Scientist: The target is thymidylate kinase from Gammaproteobacteria: MRELLLAKREEAVDPTAELLMVFAARAQHLAQVIVPALDRGEWVICDRFTDATYAYQGGGRQLDRSLIEQLEKTVQGELRPDKVLLLDLDPEIGLQRAARTGAADRFESEHLAFFHRVRDAYRERAEASPSHYAIVDASQSLGRVQQDLGRELEHLL

The starting minibinder is: QDFIKIIKFIVKFLLEKMKEKGKKKRKFKVFIDDGTVYVVDDDDLKDLDFDDDDVDLVIDIFVRRK

The two are predicted to dock like this:
Amino acid sequence: MRELLLAKREEAVDPTAELLMVFAARAQHLAQVIVPALDRGEWVICDRFTDATYAYQGGGRQLDRSLIEQLEKTVQGELRPDKVLLLDLDPEIGLQRAARTGAADRFESEHLAFFHRVRDAYRERAEASPSHYAIVDASQSLGRVQQDLGRELEHLL
Amino acid sequence: QDFIKIIKFIVKFLLEKMKEKGKKKRKFKVFIDDGTVYVVDDDDLKDLDFDDDDVDLVIDIFVRRK
């Protein structure tokens, strides 16, 4: 949503500049929050991480995957999440849930194509690394989503 | 609002299962896309309150440094 809204409201940020800024912020968050918390034996739960960069900047914006891979290695070294939970949803349904009725008319076929590329990129990563990714069908009721999440979370214990 | 409920469910579920298995209580850091960080244990779950306007929900969990 934010990526789409920015494209509609402002002069577009250069895709390479956007990628660099995302990873610069990530490096700061790793140094100040994530790594220290892990060193203390705490668990860290992130609202998106580098998997989202592959999806949005890689899939959606169609930037070269090898550039993202280089930045990931530089910023994170070998640090990867132990589990990634993808709450998968048809982009048309997701946009309808996120937008009021009037705003939904702004998400035409070309914007839907962007979010389909994002979803495809997420799913490709999940299929390439099934031991780390869990795909949960987010079209289900909240209770069923939570039930599926519980099954996947037990693997961390 | 579903994102907040999902995060709360995840933390609560993990804390309950750790207790059932006799493991030590753990603290969690919840990192939100805007840079906000919450420190969470079972006494602090009600303090999670942030805007949820994302279309996709992806949650990354880090357990230990390798």
């Amino acid at each position: 949503m934010r990526e789409l809204l920015l494209a509609k409201r402002e002069e577009a940020v250069d895709p390479t500049a956007e990628l660099l800024m995302v990873f610069a912020a990530r490096a700061q968050h790793l140094a100040q929050v994530i790594v220290p918390a892990l060193d203390r034996g705490e668990w860290v739960i992130c609202d998106r991480f580098t998997d989202a960069t592959y999806a949005y900047q890689g899939g959606g914006r169609q930037l070269d995957r090898s550039l993202i891979e280089q930045l990931e290695k530089t910023v994170q070294g070998e640090l990867r999440p132990d589990k990634v939970l993808l709450l998968d949803l048809d982009p048309e349904i997701g946009l309808q849930r996120a937008a009021r009725t009037g705003a939904a008319d702004r998400f035409e076929s070309e914007h839907l194509a962007f979010f389909h590329r994002v979803r495809d990129a997420y799913r490709e990563r999940a299929e390439a690394s099934p031991s780390h990714y869990a795909i949960v069908d987010a079209s289900q009721s909240l209770g069923r989503v939570q039930q599926d999440l519980g099954r996947e979370l037990e693997h961390l214990l | 609002q579903d994102f907040i409920k999902i995060i709360k469910f995840i933390v609560k579920f993990l804390l309950e299962k750790m207790k059932e298995k006799g493991k030590k209580k753990r603290k969690f850091k919840v990192f939100i896309d805007d840079g906000t960080v919450y420190v969470v244990d079972d006494d602090d779950l009600k303090d999670l309150d942030f805007d949820d306007d994302d279309v996709d929900l992806v949650i990354d969990i880090f357990v230990r440094r390798k």

Colleague: All structures and outcomes here are computational predictions, not assay measurements.

Scientist: The first round swaps K to Y at position 17, in the binder's helix. The lysine forms a salt bridge with target E154 and touches L157. Is this predicted to strengthen or weaken binding?

Colleague: Predicted to weaken it, so we keep the starting sequence as the working design. Tyrosine still touches target L157 and hydrogen-bonds to its backbone, but that apparently cannot replace the lost charge pair.

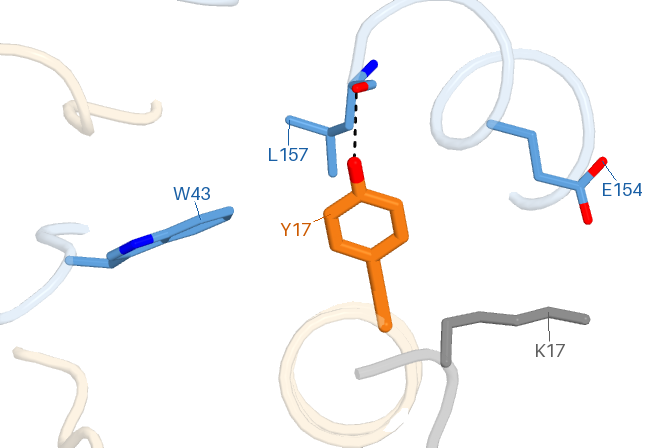
K to Y at position 17 near target W43, E154 and L157, with the old side chain gray, the new orange and target residues blue. Here and below, any dashes link polar atoms that lie close in one sampled model; a bond that most other predictions lack is treated as absent in the text.

Scientist: Next is D to M at position 53, a loop residue that only grazes target R2. What affinity change is expected?

Colleague: None to speak of, so D53 stays. Methionine finds no lasting contact, suggesting this position contributes little.

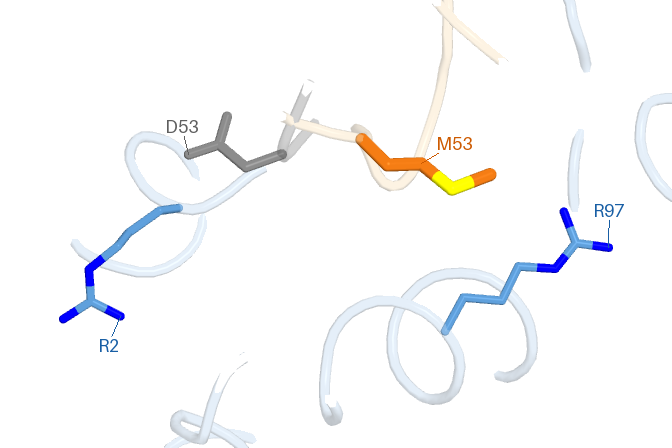
D to M at position 53, with target R2 and R97.

Scientist: Take two loop swaps, D to F at position 54 and V to D at position 63. D54 pairs with target R48, close to the negative D47; V63 rests against target W43 and D82. Does predicted affinity go up or down?

Colleague: Down, and both are dropped. F54 loses the salt bridge. D63 keeps the backbone hydrogen bond to target D82 but puts acid near acid. Either could be responsible.

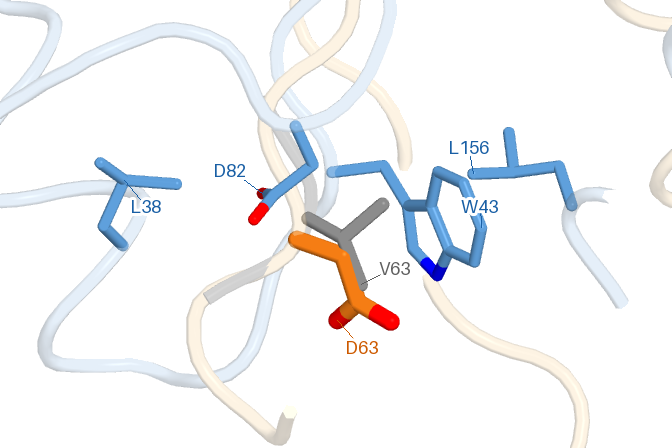
V to D at position 63, with target L38, W43, D82 and L156.

Scientist: Does D to E at position 54, again facing target R48, tend to improve or spoil modelled binding?

Colleague: It seems to do neither, and D54 stays. Glutamate preserves the salt bridge, so charge probably matters more than length here.

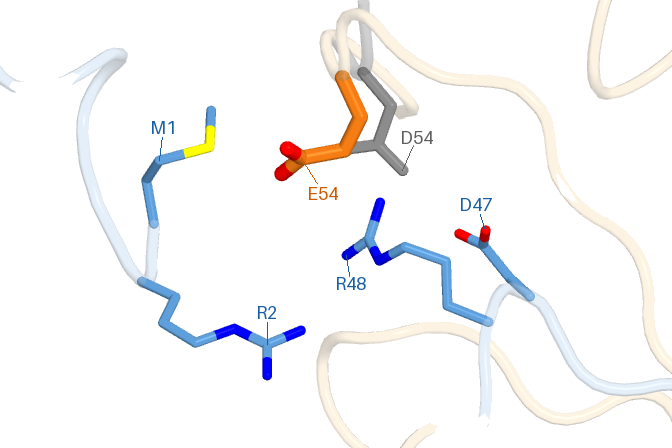
D to E at position 54, with target M1, R2, D47 and R48.

Scientist: Now K to V at position 27 and L to F at position 57. K27 touches target E42 and pairs backbones with W43; L57, in the third strand, touches and pairs with target L87. Is predicted binding stronger or weaker?

Colleague: About the same, so neither is kept. The contacts persist, plausibly because backbone hydrogen bonds can accommodate different side chains.

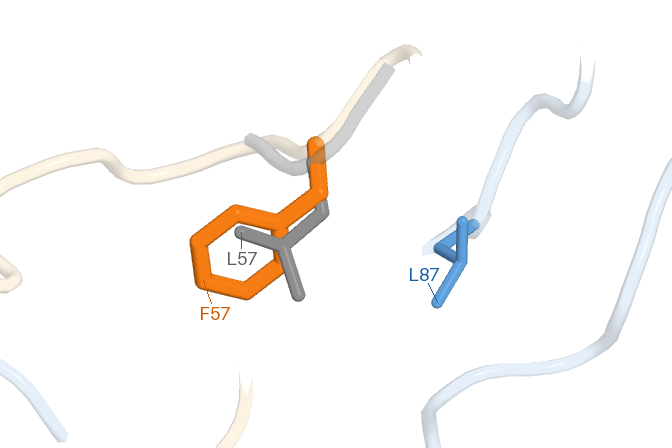
L to F at position 57, with target L87.

Scientist: What is the expected affinity change for R to P at position 64? This tail arginine just brushes target L38 and D82.

Colleague: An increase, and P64 joins the working design. Proline nestles against target L38, G41, E42 and W43. Its compact ring probably suits that turn while stiffening the binder's tail.

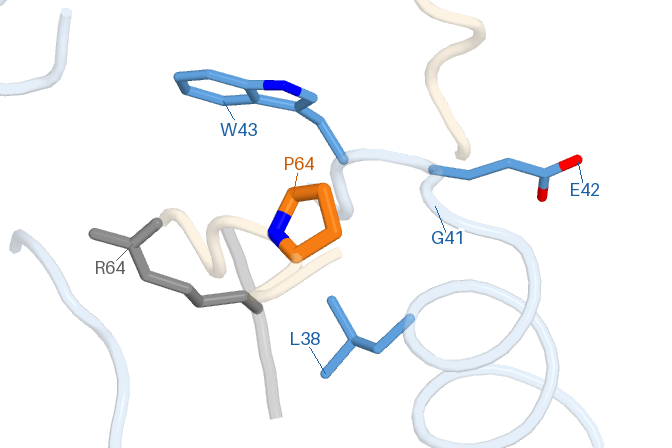
R to P at position 64, with target L38, G41, E42 and W43.

Scientist: Consider K to L at position 29 and R to F at position 65. K29, in the first strand, forms a salt bridge with target E42 but sits near the positive R40. R65 pairs with target D82. Do these push predicted affinity up or down?

Colleague: Up, and both carry forward. L29 lies against target A37 and E42, keeping its backbone pairing. F65 contacts target L38, D39 and L79 and hydrogen-bonds to L38 through the backbone. Nonpolar packing and less repulsion may outweigh the lost salt bridges, though neither swap is isolated.

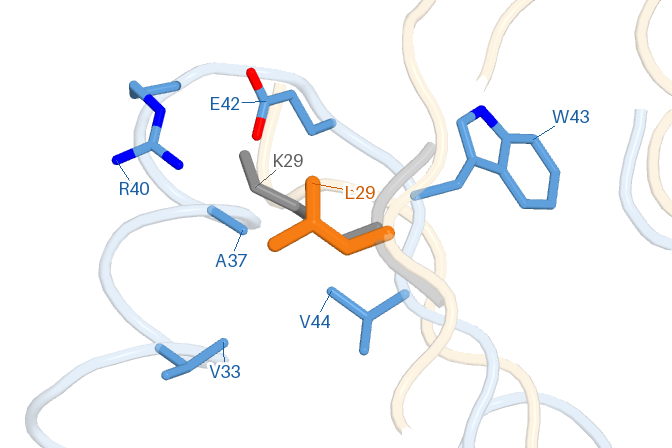
K to L at position 29, with target V33, A37, R40, E42, W43 and V44.

Scientist: Then F to R at position 9 and D to E at position 60. Helical F9 covers target Q146, L149 and G150. D60, in the third strand, hydrogen-bonds to the backbone of target C46 and F49, near the acidic D51. Is modelled binding improved or spoiled?

Colleague: Spoiled, so both are discarded. R9 retains only target Q146, giving up nonpolar packing. E60 adds a backbone hydrogen bond to target D51 but remains near its charge. I suspect the lost ring, but cannot separate the swaps.

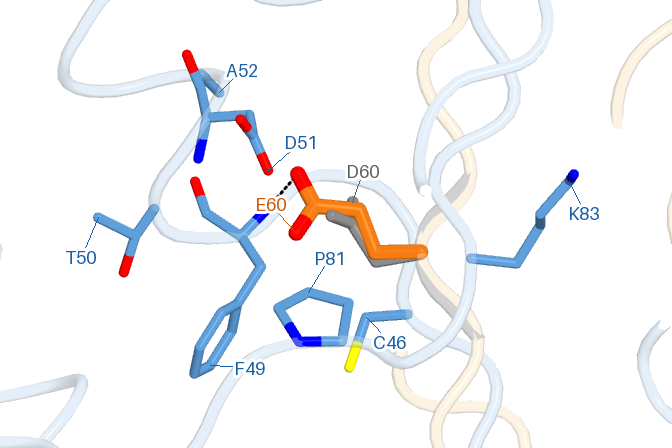
D to E at position 60, with target C46, F49, T50, D51, A52, P81 and K83.

Scientist: Is F to I at position 31 predicted to strengthen or weaken binding? This first-strand ring touches target H29, V33 and C46.

Colleague: Predicted to strengthen it, and I31 enters the working design. It trades target V33 for I34 and V44, keeping backbone pairing with I45 and D47. A branched side chain favors strands and probably fits this hydrophobic patch better.

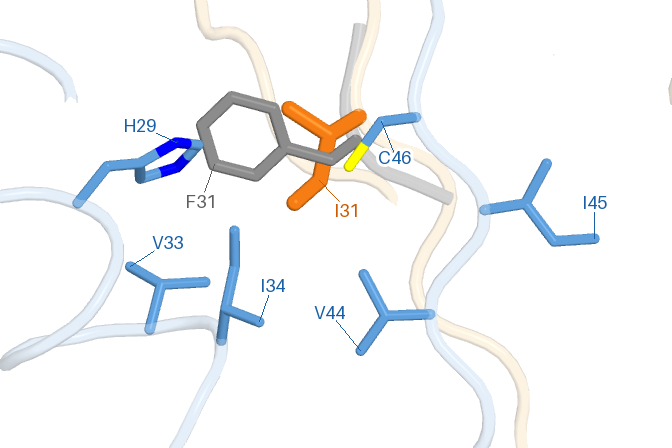
F to I at position 31, with target H29, V33, I34, V44, I45 and C46.

Scientist: This round has F to G at position 28, D to E at position 52 and F to H at position 65. F28 lies on target W43 and I45, D52 is near target D47, and F65 contacts target L38, D39 and L79. What affinity change is expected?

Colleague: A decrease; none is kept. G28 hardly reaches the target, E52 has no stable contact, and H65 exchanges its packing for a hydrogen bond to target D82. Losing hydrophobic rings is a likely cause, and glycine may also loosen the first strand.

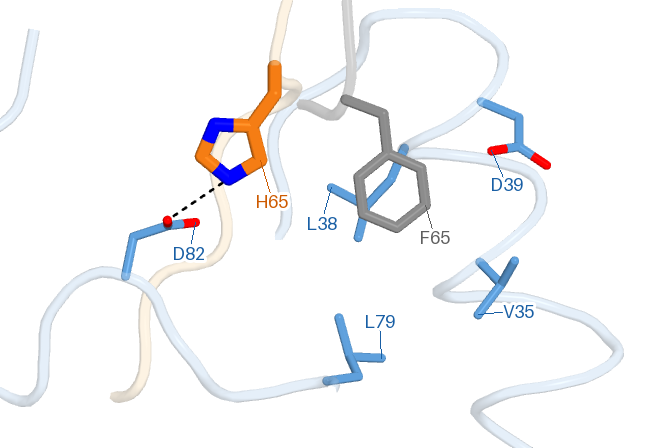
F to H at position 65, with target V35, L38, D39, L79 and D82.

Scientist: How about D to N at position 33 and F to Y at position 62? Loop residue D33 contacts target D47 and pairs with R48. F62 sits among target L38, V44, C46, F49 and L79 through P81. Is predicted affinity up or down?

Colleague: Neither direction, it seems, so we leave both out. N33 loses the salt bridge but also the repulsion from target D47, which may balance out. Y62 keeps its neighbors except target F49.

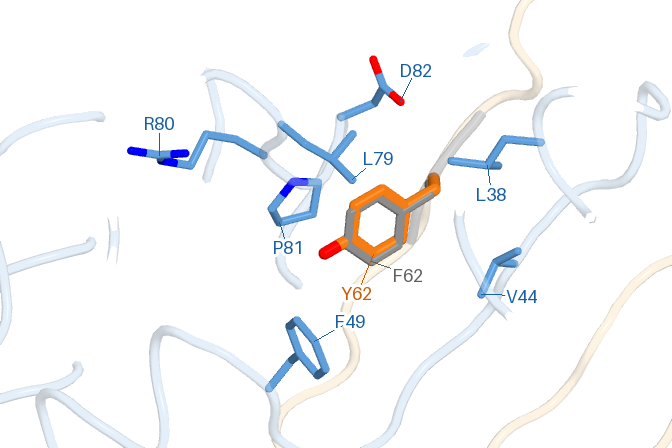
F to Y at position 62, with target L38, V44, F49, L79, R80, P81 and D82.

Scientist: In the helix, take F to L at position 3 and L to V at position 14. F3 touches target D47; L14 touches target W43 and L157. Do they improve or spoil computed binding?

Colleague: Apparently neither, and the working design stands. L3 still meets target D47, while V14 keeps W43 but loses L157. Smaller hydrophobic residues seem adequate.

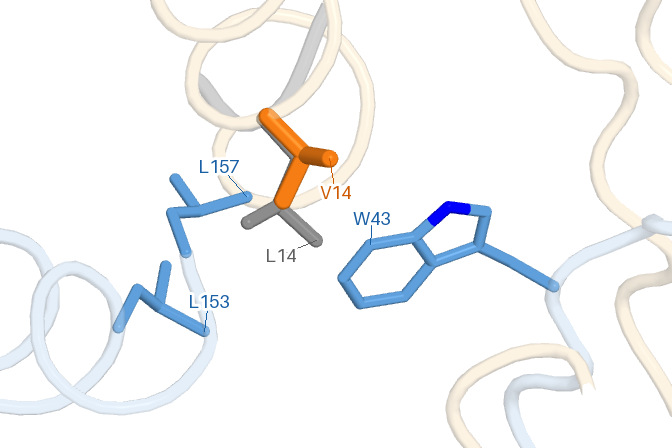
L to V at position 14, with target W43, L153 and L157.

Scientist: Now I to M at position 31, D to L at position 60 and K to A at position 66. I31 occupies the patch around target I34 and V44, D60 hydrogen-bonds to target F49's backbone, and terminal K66 skims target L38 and D39. Is predicted binding stronger or weaker?

Colleague: Weaker, so all are set aside. M31 loses target V44 and C46, and A66 makes no sustained contact. L60 touches more neighbors but cannot form the hydrogen bond to target F49. The changes at 31 and 60 are both plausible causes.

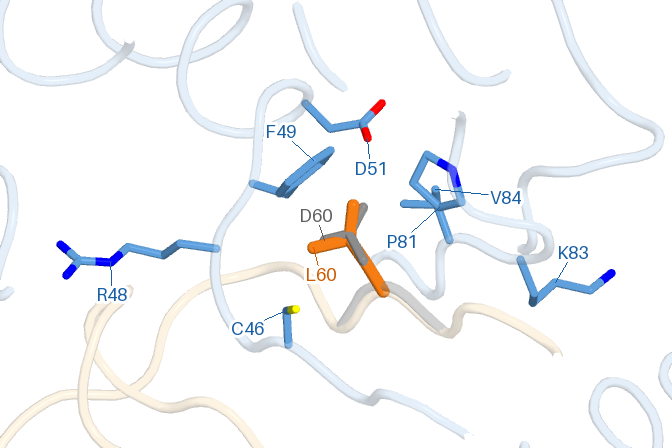
D to L at position 60, with target C46, R48, F49, D51, P81, K83 and V84.

Scientist: What affinity change is expected for F to W at position 9, against target Q146, L149 and G150?

Colleague: Essentially none, and F9 stays. Tryptophan covers the same residues, so either flat ring appears to suit the space over that glycine.

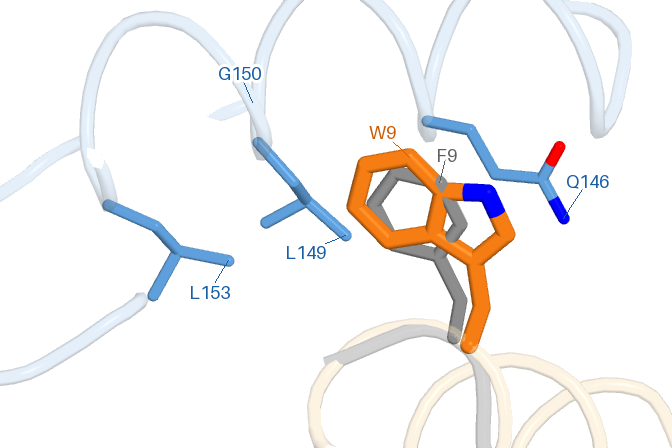
F to W at position 9, with target Q146, L149, G150 and L153.

Scientist: Next come D to F at position 60, V to H at position 63 and P to Y at position 64. D60 hydrogen-bonds to target F49, V63 touches target W43, D82 and L156, and P64 fits against target G41 through W43. Does predicted affinity rise or fall?

Colleague: It falls, and none carries forward. F60 adds packing but loses that hydrogen bond, H63 loses target L156, and Y64 abandons proline's contacts. Removing the proline probably contributes, given its earlier gain.

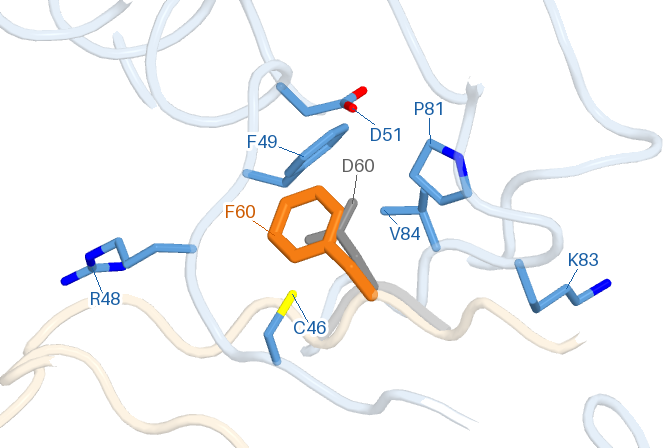
D to F at position 60, with target C46, R48, F49, D51, P81, K83 and V84.

Scientist: Does L to K at position 14, beside target W43 and L157, tend to improve or spoil modelled binding?

Colleague: It tends to spoil it, so L14 stays. K14 loses target L157, as do the binder's K17 and M18. Valine also lost that contact without an evident penalty, so charge in a hydrophobic patch is the likelier problem.

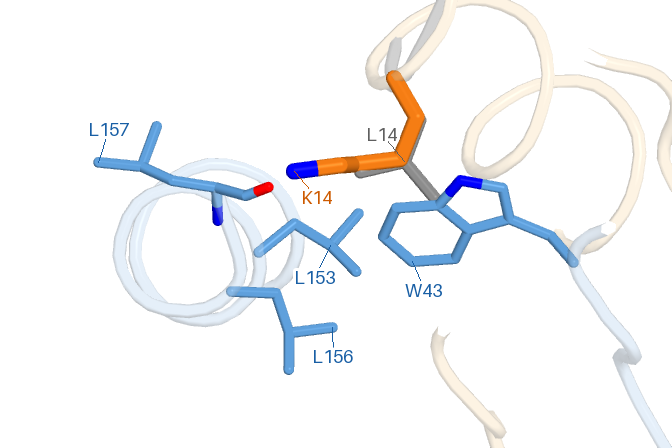
L to K at position 14, with target W43, L153, L156 and L157.

Scientist: Take I to D at position 32, D to I at position 56 and I to V at position 59. I32 grazes target D47. Loop residue D56 pairs with target R48 and hydrogen-bonds to Y56 and Y122. I59, in the third strand, touches target L85 and L87. Are these predicted to strengthen or weaken binding?

Colleague: Predicted to strengthen it, and all are kept. D32 remains marginal, V59 keeps target L85, and I56 lies against target R119 and Y122. Meanwhile, the binder's D52 picks up a salt bridge with target R48, and D54 a hydrogen bond to target Y56. The loop may gain packing while neighbors take over its polar contacts, but no swap can be credited alone.

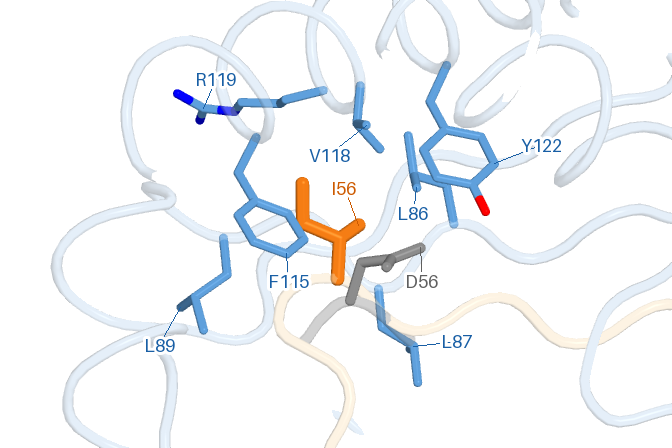
D to I at position 56, with target L86, L87, L89, F115, V118, R119 and Y122.

Scientist: Which design comes out best overall?

Colleague: That one, with far better predicted binding than the start and a confidently modelled interface. It carries L29, I31, D32, I56, V59, P64 and F65: QDFIKIIKFIVKFLLEKMKEKGKKKRKFLVIDDDGTVYVVDDDDLKDLDFDDDDVILVVDIFVPFK

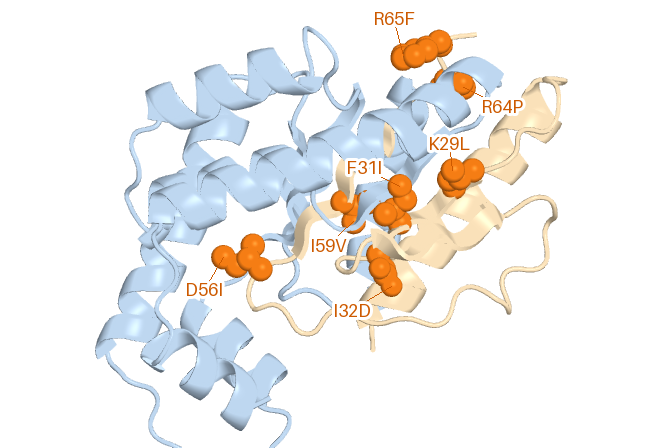
The final complex, target pale blue and binder pale orange, with side chains that differ from the start as orange spheres.

Scientist: So what does this target want from a binder?

Colleague: The predictions favor backbone pairing: binder residues 27 to 31 along target W43 to D47, and 57 to 62 between that stretch and target D82 to L87. They favor branched hydrophobic residues at binder position 31 and, less certainly, 29 and 56, with aromatics at 28, 62 and 65 and proline at 64.

On the binder's helix, they favor an aromatic at 9, a hydrophobic residue at 14, and lysine at 17 for target E154. Acids at 52 and 54 suit target R48. Keep aspartate at 60: every replacement fared worse, though always alongside other swaps. Avoid charging the hydrophobic contacts or stripping their rings, and don't assume that touching more residues makes up for a lost hydrogen bond.